The target is a DNA-binding PadR family transcriptional regulator from Microbacteriaceae.

Target sequence: MADNEMREPTFLVLAALADGPKHGYALIGEAETLSGGRVRLAVGTLYAALQRLAEQGLVREHGTEVVDGRHRRYHELTDAGAQALEAEAARLEQNAREARVRLGRRSRPASALRADQGGLGSGASRLRVRTAGAAS

Starting minibinder sequence: GEKLKFPEEKLTEEELYDYMEEFMELLYKKAKEKGLNKVTVKDGKFIFEEDPNSPFIEIDEKELDKMFEEFLKNPKKFEEEYEELLQ

Modelled complex:
Amino acid sequence: MADNEMREPTFLVLAALADGPKHGYALIGEAETLSGGRVRLAVGTLYAALQRLAEQGLVREHGTEVVDGRHRRYHELTDAGAQALEAEAARLEQNAREARVRLGRRSRPASALRADQGGLGSGASRLRVRTAGAAS
Amino acid sequence: GEKLKFPEEKLTEEELYDYMEEFMELLYKKAKEKGLNKVTVKDGKFIFEEDPNSPFIEIDEKELDKMFEEFLKNPKKFEEEYEELLQ
Repeated sequence: MADNEMREPTFLVLAALADGPKHGYALIGEAETLSGGRVRLAVGTLYAALQRLAEQGLVREHGTEVVDGRHRRYHELTDAGAQALEAEAARLEQNAREARVRLGRRSRPASALRADQGGLGSGASRLRVRTAGAAS
Repeated sequence: GEKLKFPEEKLTEEELYDYMEEFMELLYKKAKEKGLNKVTVKDGKFIFEEDPNSPFIEIDEKELDKMFEEFLKNPKKFEEEYEELLQ
């Protein structure tokens, strides 16, 4: 029952496999794309992740292919792997949502509200809400 | 055998991964020849064993990287030296 927290390289490998089987070089490129360029997996790191995921039953070997005279091993998600990926994605989404809510509260000082209302009268070309002074 | 296109020159990342695949298959093969048919990864270490209570080979990721660099220099020579080390 040790650490169930999924490390980012592991998440990226699972995510890269979500839309079909891939070989290791493709996984390196996909993980980099998925992370917006922040993460480029070292080969040893990738192999350790793939081996660990295979032992956990989250990934399995899909088959091999010969490309330019070299064997390439393809990997794919198992059903358990897809479930693990979905669960982790949901957890991350919940955390991100909460963080953004709190940041949104920080970014709305009272002075910012006055600036929006008193700008170049930009609301003049839009509907202005005022009490119909008609109650006068 | 696979052929190395650029043994003394910079490899593309795709070629590097292909050679890493070959290297890992060599390690798995040699472990199997010793009856160490199970591979696990724990705490950044590759553990080749028959079962948890039997003899095993343990290689951390840094040592694996060094072995891979030696493999790239001369795969056949590396295989011969690795076989000797496993004795």

All structures and binding outcomes here are computed predictions, not measurements.

## Step 1: Position 17

The first mutation, Tyr17→Asn, replaces a ring on the binder's first helix that lies against target Gly24, Tyr25, Val43, Leu46 and Tyr47. The modelled interface improves, and this design becomes the incumbent.

The binder shifts, and Asn17 settles against target His23 and Tyr25, hydrogen bonding to the backbone of Gly24 and Tyr25. Binder Leu16 and Met20 also reach Tyr25. A small amide probably suits the exposed backbone at the start of this target helix better than a bulky ring.

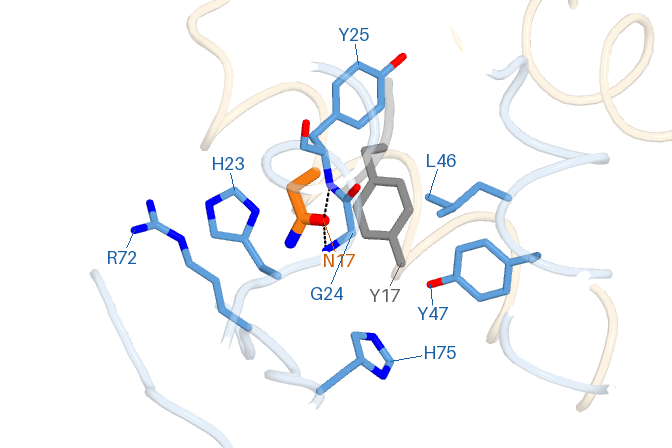
Tyr17→Asn, with the old side chain gray, the new one orange, and target residues including His23, Gly24 and Tyr25 blue. Only one of the repeated predictions is pictured each time, with dashes for its possible hydrogen bonds; the discussion ignores those that don't recur across predictions.

## Step 2: Positions 17 and 21

Asn17→Gln lengthens that amide, while Glu21→Trp, a turn along the helix, replaces an acid that touches target Arg72 and Arg73 and hydrogen bonds to the Arg73 backbone. The pair comes out far behind in the prediction.

No reliable binding arrangement emerges. Either mutation could disrupt hydrogen bonds to the target backbone, and their effects cannot be separated.

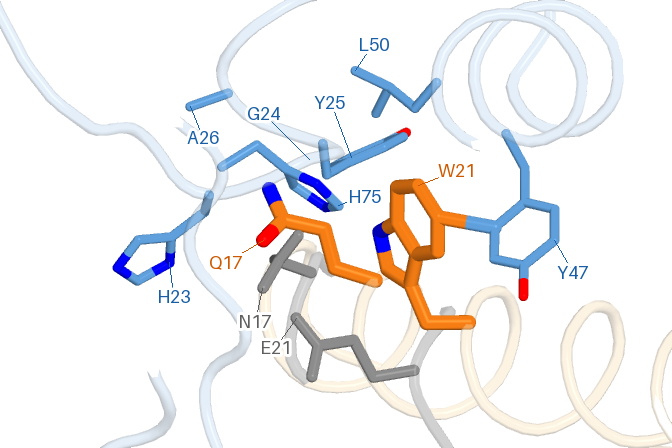
Glu21→Trp and Asn17→Gln, with target His23, Gly24, Tyr25 and Tyr47.

## Step 3: Positions 25 and 68

Glu25→Gln neutralizes a first-helix acid paired with target Arg73, and Phe68→Lys replaces a second-helix ring resting on target Val43. Predicted binding is weaker, so the incumbent stays.

The binder sits differently. Gln25 touches target Arg73 without a salt bridge and makes a backbone hydrogen bond to Tyr47, while Lys68 finds no lasting partner. Losing the charge pair, the hydrophobic contact or both may be responsible.

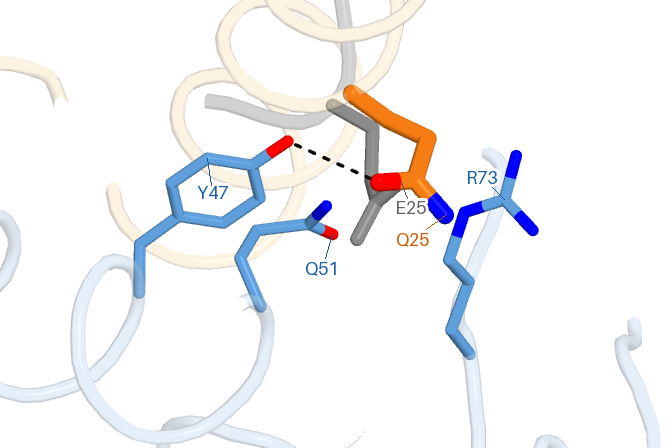
Glu25→Gln near target Tyr47, Gln51 and Arg73, with the old binder laid onto the new pose.

## Step 4: Positions 21, 24 and 41

Glu21→Asp shortens the acid at target Arg73, and Met24→Tyr enlarges a helix residue touching target Tyr47. On the first strand, Val41→Phe alters a residue that meets target Ala48, Gln51 and Arg52 and has a backbone hydrogen bond to Glu55. The modelled interface deteriorates sharply, and all three are dropped.

The binder cannot be placed with confidence. Shorter reach at position 21 and crowding by the rings are both plausible causes.

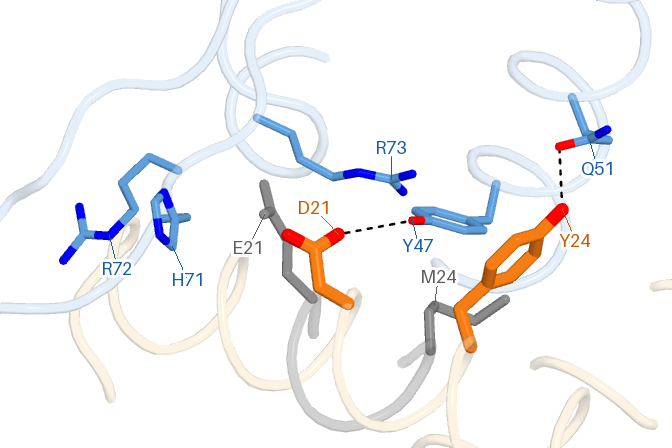
Glu21→Asp and Met24→Tyr, with target Tyr47, Gln51, Arg72 and Arg73.

## Step 5: Positions 22 and 41

Val41→Phe returns with Glu22→Asp, which shortens a first-helix acid that only grazes target Arg70. This design falls behind the incumbent in the prediction.

Asp22 gains a salt bridge to Arg70. Phe41 keeps target Ala48 and Gln51 but loses Arg52 and the backbone bond to Glu55. The ring may keep the strand from seating closely, though it is not tested alone.

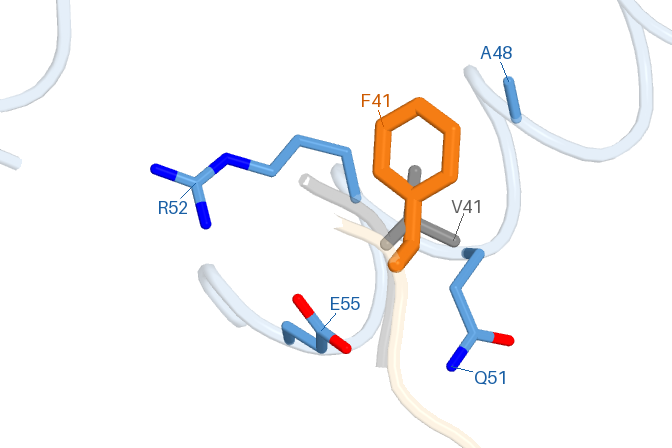
Val41→Phe, with target Ala48, Gln51, Arg52 and Glu55.

## Step 6: Positions 16, 21 and 41

Leu16→Tyr changes a first-helix contact with target Tyr25, Glu21→Asp again shortens the acid at target Arg73, and Val41→Ile adds bulk beside target Ala48 and Gln51. Predicted binding is much weaker, and the incumbent stands.

There is no trustworthy pose to inspect. Asp21 is shared with step 4, which makes it a suspect, but both steps also enlarge position 41.

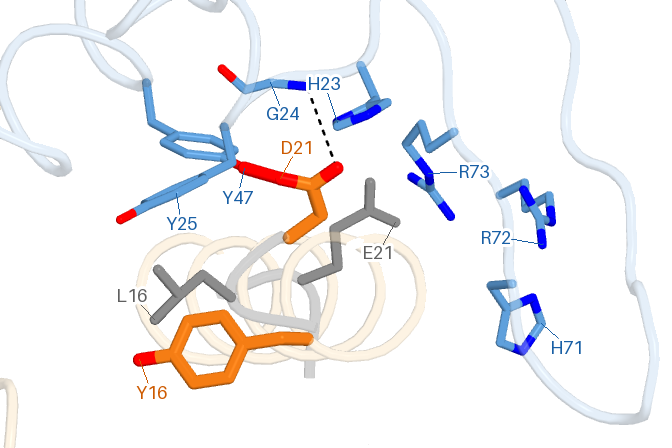
Glu21→Asp and Leu16→Tyr, with target Tyr25, Tyr47, Arg72 and Arg73.

## Step 7: Positions 13 and 40

Glu13→Pro replaces a residue at the start of the first helix that touches target His23, Tyr25 and Ala26. Thr40→Ser trims a strand residue brushing target Glu55. The design comes out ahead in the prediction, and both mutations carry forward.

Pro13 rests on target Tyr25, and Ser40 skims Gln51 and Glu55. Binder Met20 trades target Gly24 and Leu46 for Ile28, and binder Phe46 gains Gln51. Proline suits helix starts and aromatic neighbours, which may help, although serine could contribute too.

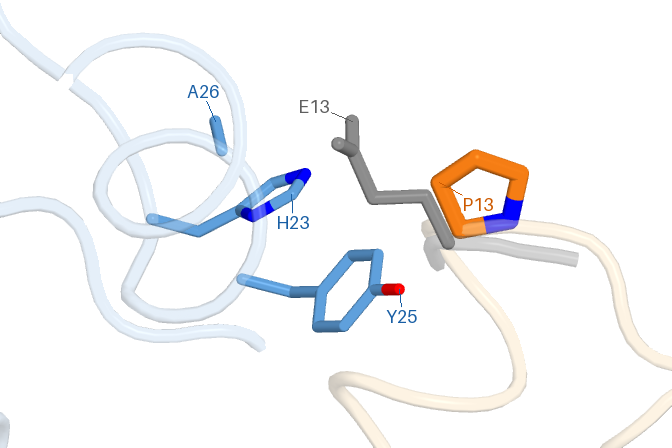
Glu13→Pro, with target His23, Tyr25 and Ala26.

## Step 8: Positions 24, 40 and 46

Met24→Phe puts a ring beside target Tyr47, and Ser40→Lys adds charge near target Gln51 and Glu55. Phe46→Met removes a second-strand ring covering target Tyr47, Ala48 and Gln51. The modelled interface deteriorates, and none is kept.

Phe24 and Met46 touch only Tyr47, and Lys40 has no consistent contact. Binder Pro13 loses target Tyr25, while binder Met20 moves from Ile28 and Tyr47 back to Gly24 and Leu46. Much of the packing gained in step 7 is undone, which may explain the result.

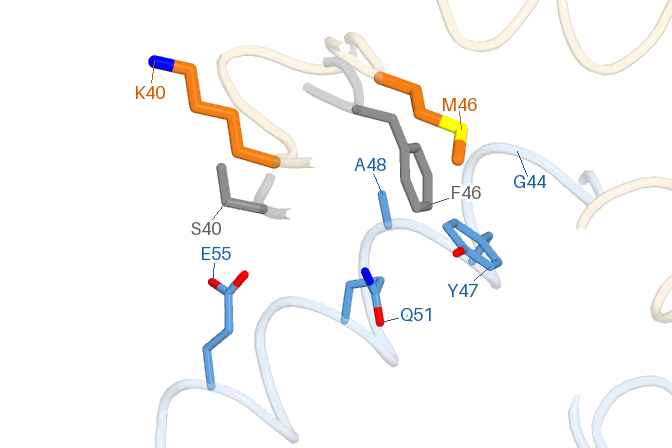
Phe46→Met and Ser40→Lys, with target Tyr47, Ala48, Gln51 and Glu55.

## Step 9: Position 21

Glu21→Arg alone reverses the charge lying against target Arg72 and Arg73. Predicted binding is far weaker, so glutamate stays.

The binder finds no convincing placement. Repulsion between the new arginine and the target's pair is the likely reason.

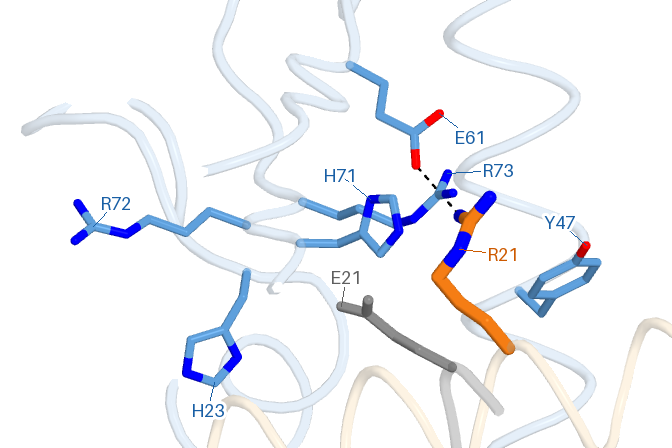
Glu21→Arg, with target Tyr47, His71, Arg72 and Arg73.

## Step 10: Positions 17, 64 and 68

Asn17→Gly removes the amide bonded to target Gly24 and Tyr25. On the second helix, Leu64→Ala and Phe68→Ala cut back side chains touching target Gly44 and Val43, respectively. The prediction puts this design far behind the incumbent.

In a shifted pose, Gly17 makes a backbone hydrogen bond to target Tyr47, Ala64 still meets Gly44, and Ala68 loses touch. Binder Leu16 and Met20 both leave target Tyr25. New contacts from binder Glu14 and Glu15 apparently cannot make up for the missing side chains.

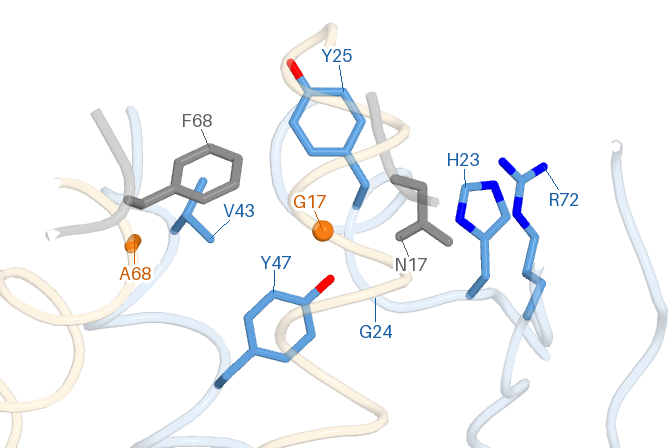
Asn17→Gly and Phe68→Ala, with target Gly24, Tyr25, Val43 and Tyr47.

## Step 11: Positions 12, 16 and 25

Thr12→Ser alters a loop residue with no stable target contact, Leu16→Met changes a partner of target Tyr25, and Glu25→Asp shortens the acid paired with target Arg73. Predicted binding is stronger, giving a new incumbent.

Ser12 stays free, while Met16 and Asp25 keep their predecessors' partners. Binder Glu21 adds a salt bridge to Arg73. The acids may fit better around that arginine, but no single mutation can take the credit.

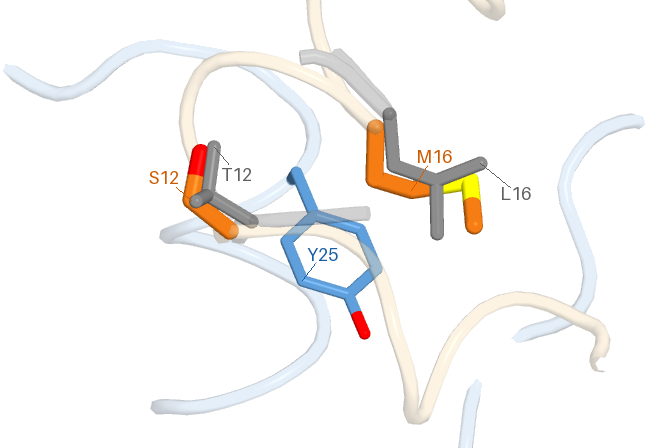
Leu16→Met and Thr12→Ser, with target Tyr25.

## Step 12: Positions 14 and 64

Glu14→Asp shortens a first-helix acid lying against target Arg72, and Leu64→Met changes the side chain over target Gly44. The modelled interface improves, and both join the incumbent.

Asp14 forms a salt bridge with Arg72 and a hydrogen bond to target His23, while Met64 stays on Gly44. The added polar contacts offer the likelier explanation, though methionine's share is unknown.

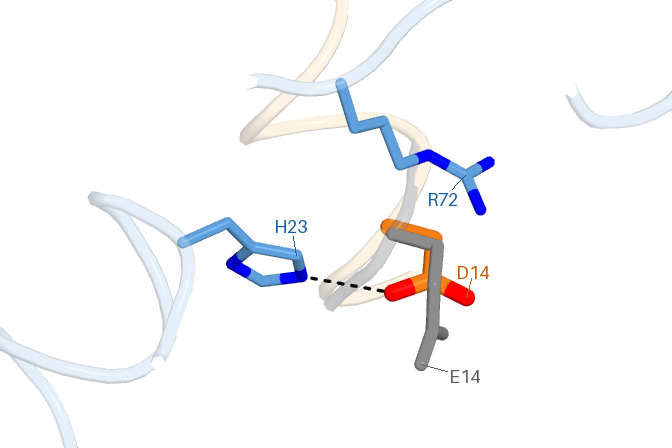
Glu14→Asp, with target His23 and Arg72.

## Step 13: Positions 2, 12 and 56

Glu2→Leu, Ser12→Thr and Phe56→Ala all affect binder loop residues without a regular target partner. Predicted binding is about the same, and the incumbent is retained.

Leu2 reaches target Arg70, as does a backbone hydrogen bond from binder Gly1. Such contacts at a presumably mobile chain end seem to add little.

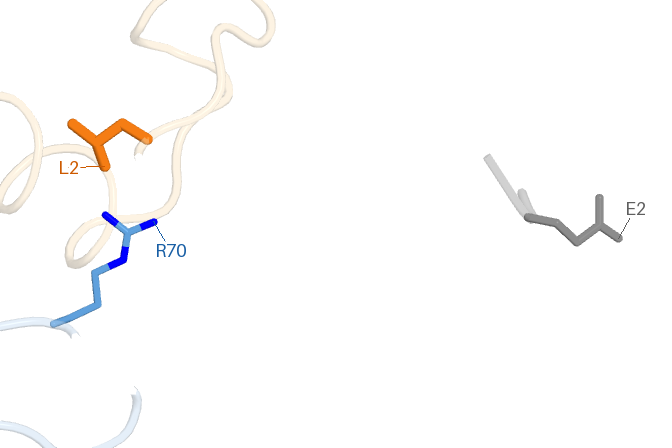
Glu2→Leu near target Arg70, with the old binder laid onto the new pose.

## Step 14: Positions 6 and 37

Phe6→Met and Asn37→Pro also change loop residues that make no persistent contact with the target. The pair comes out far behind in the prediction and is discarded.

Neither new residue engages the target, and binder Asp65 gains target Ala42, so the contacts do not explain the drop. Removing a ring or constraining a loop with proline might disturb the binder's own fold.

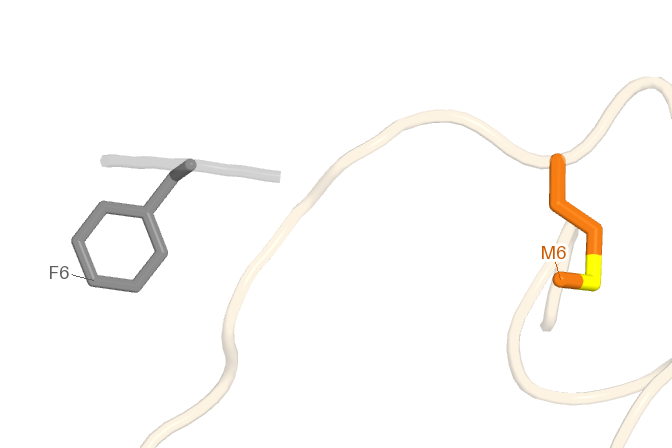
Phe6→Met, with the old binder laid onto the new pose and no target residue close enough to draw.

## Step 15: Positions 39, 46 and 61

Val39→Thr changes a strand residue grazing target Gln51 and Glu55, and Phe46→Trp enlarges the ring on target Tyr47, Ala48 and Gln51. Glu61→Asp shortens a second-helix acid that lies along target Gly44, Thr45 and Ala48 and hydrogen bonds to Thr45. The modelled interface deteriorates greatly, leaving the incumbent in place.

Thr39 only brushes Gln51, Trp46 loses it, and Asp61 retains just Gly44. Binder Val41 also loses its backbone bond to Glu55. The losses probably add up, with no one cause isolated.

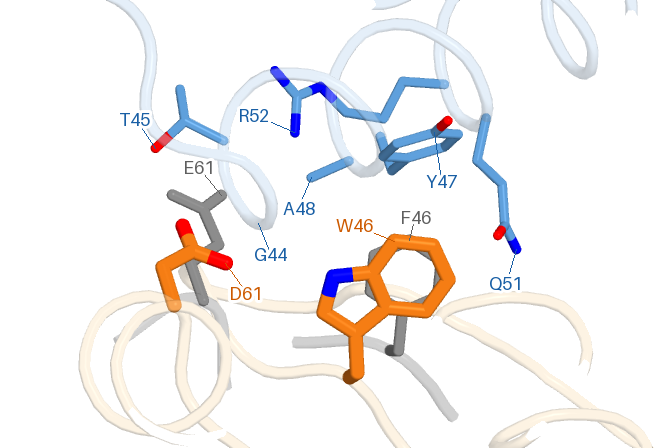
Phe46→Trp and Glu61→Asp, with target Gly44, Thr45, Tyr47, Ala48 and Gln51.

## Step 16: Position 56

Phe56→Ala now appears alone, removing a loop ring with no lasting target contact. It finishes about level in the prediction and is not adopted.

Alanine makes no contact either, suggesting that the interface does not depend on this side chain.

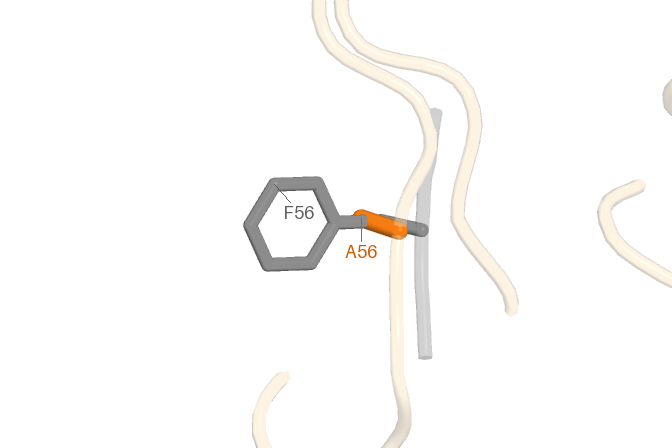
Phe56→Ala, with no target residue near enough to draw.

## Step 17: Positions 4, 56 and 83

Leu4→Glu and Phe56→Ala in the loops accompany Glu83→Asp in the third helix, all at sites that do not engage the target. Predicted binding is essentially unchanged, and so the incumbent remains.

The new residues also stay out of the interface. A salt bridge appears between binder Glu61 and target Arg52, without evident net benefit.

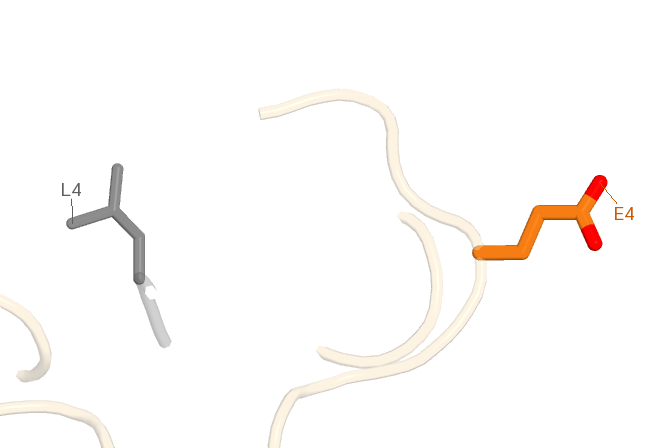
Leu4→Glu, with the old binder laid onto the new pose and no target residue within drawing range.

## Step 18: Position 21

Glu21→Val puts a short hydrophobic side chain in place of the acid that meets target Arg72 and bonds to the Arg73 backbone. Predicted binding is weaker, and the mutation is dropped.

Val21 only grazes target Tyr47, His71 and Arg73. Binder Asp14 loses its packing on Arg72 and its hydrogen bond to His23, although binder Asn17 gains one to that histidine. Valine cannot replace glutamate's hydrogen bond, but it brings no repelling charge, perhaps why it costs less than arginine.

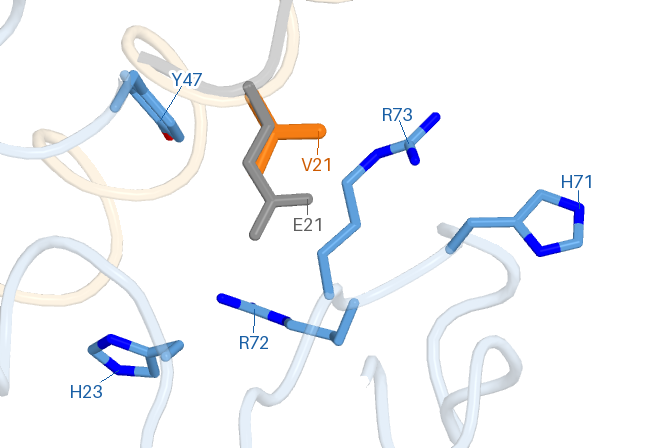
Glu21→Val, with target Tyr47, His71, Arg72 and Arg73.

## The final design

The best design overall is the incumbent from step 12, which comes out far ahead of the start in the prediction and has a confidently modelled interface. It carries Thr12→Ser, Glu13→Pro, Glu14→Asp, Leu16→Met, Tyr17→Asn, Glu25→Asp, Thr40→Ser and Leu64→Met.

Final sequence: GEKLKFPEEKLSPDEMNDYMEEFMDLLYKKAKEKGLNKVSVKDGKFIFEEDPNSPFIEIDEKEMDKMFEEFLKNPKKFEEEYEELLQ

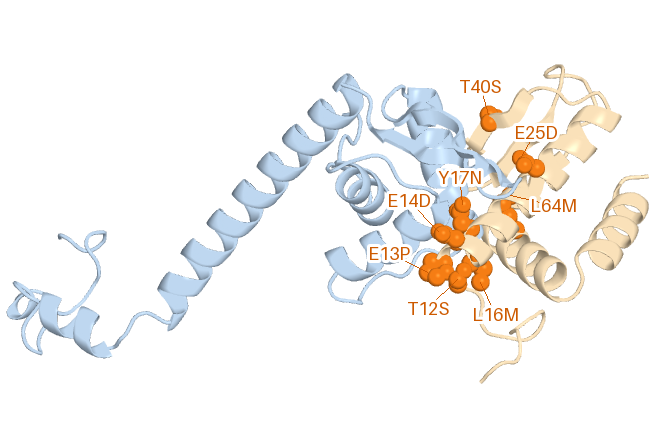
The final complex, with the target pale blue, the binder pale orange and side chains that differ from the start as orange spheres.

## What this target wants

The predictions favor a first helix that presents acids to target Arg70, Arg72 and Arg73, here binder Asp14, Asp18, Glu21, Glu22 and Asp25. Glutamate at 21 has the clearest support, since arginine and valine each weaken predicted binding on their own. On the same helix, they favor asparagine at 17 to bond with the backbone of target Gly24 and Tyr25. Nonpolar binder residues surround it, with Pro13, Met16 and Met20 on target Tyr25, and Met20 and Met24 on target Tyr47.

Along the target helix from Val43 to Glu55, the evidence comes from combined mutations and is less certain. The favored binder keeps a compact Val41 and an aromatic Phe46 against target Ala48 and Gln51, a Glu61 long enough to reach Thr45, and hydrophobic Met64 and Phe68 over Gly44 and Val43. Binder Asp65, never mutated, hydrogen bonds to the backbone there.

The predictions disfavor positive charge at binder position 21, and combinations that shorten the acids at 21 or 61, enlarge Val41, or replace Asn17, Phe46 or Phe68. Away from the interface they tolerate losing Phe56, but favor leaving the pair Phe6 and Asn37 intact.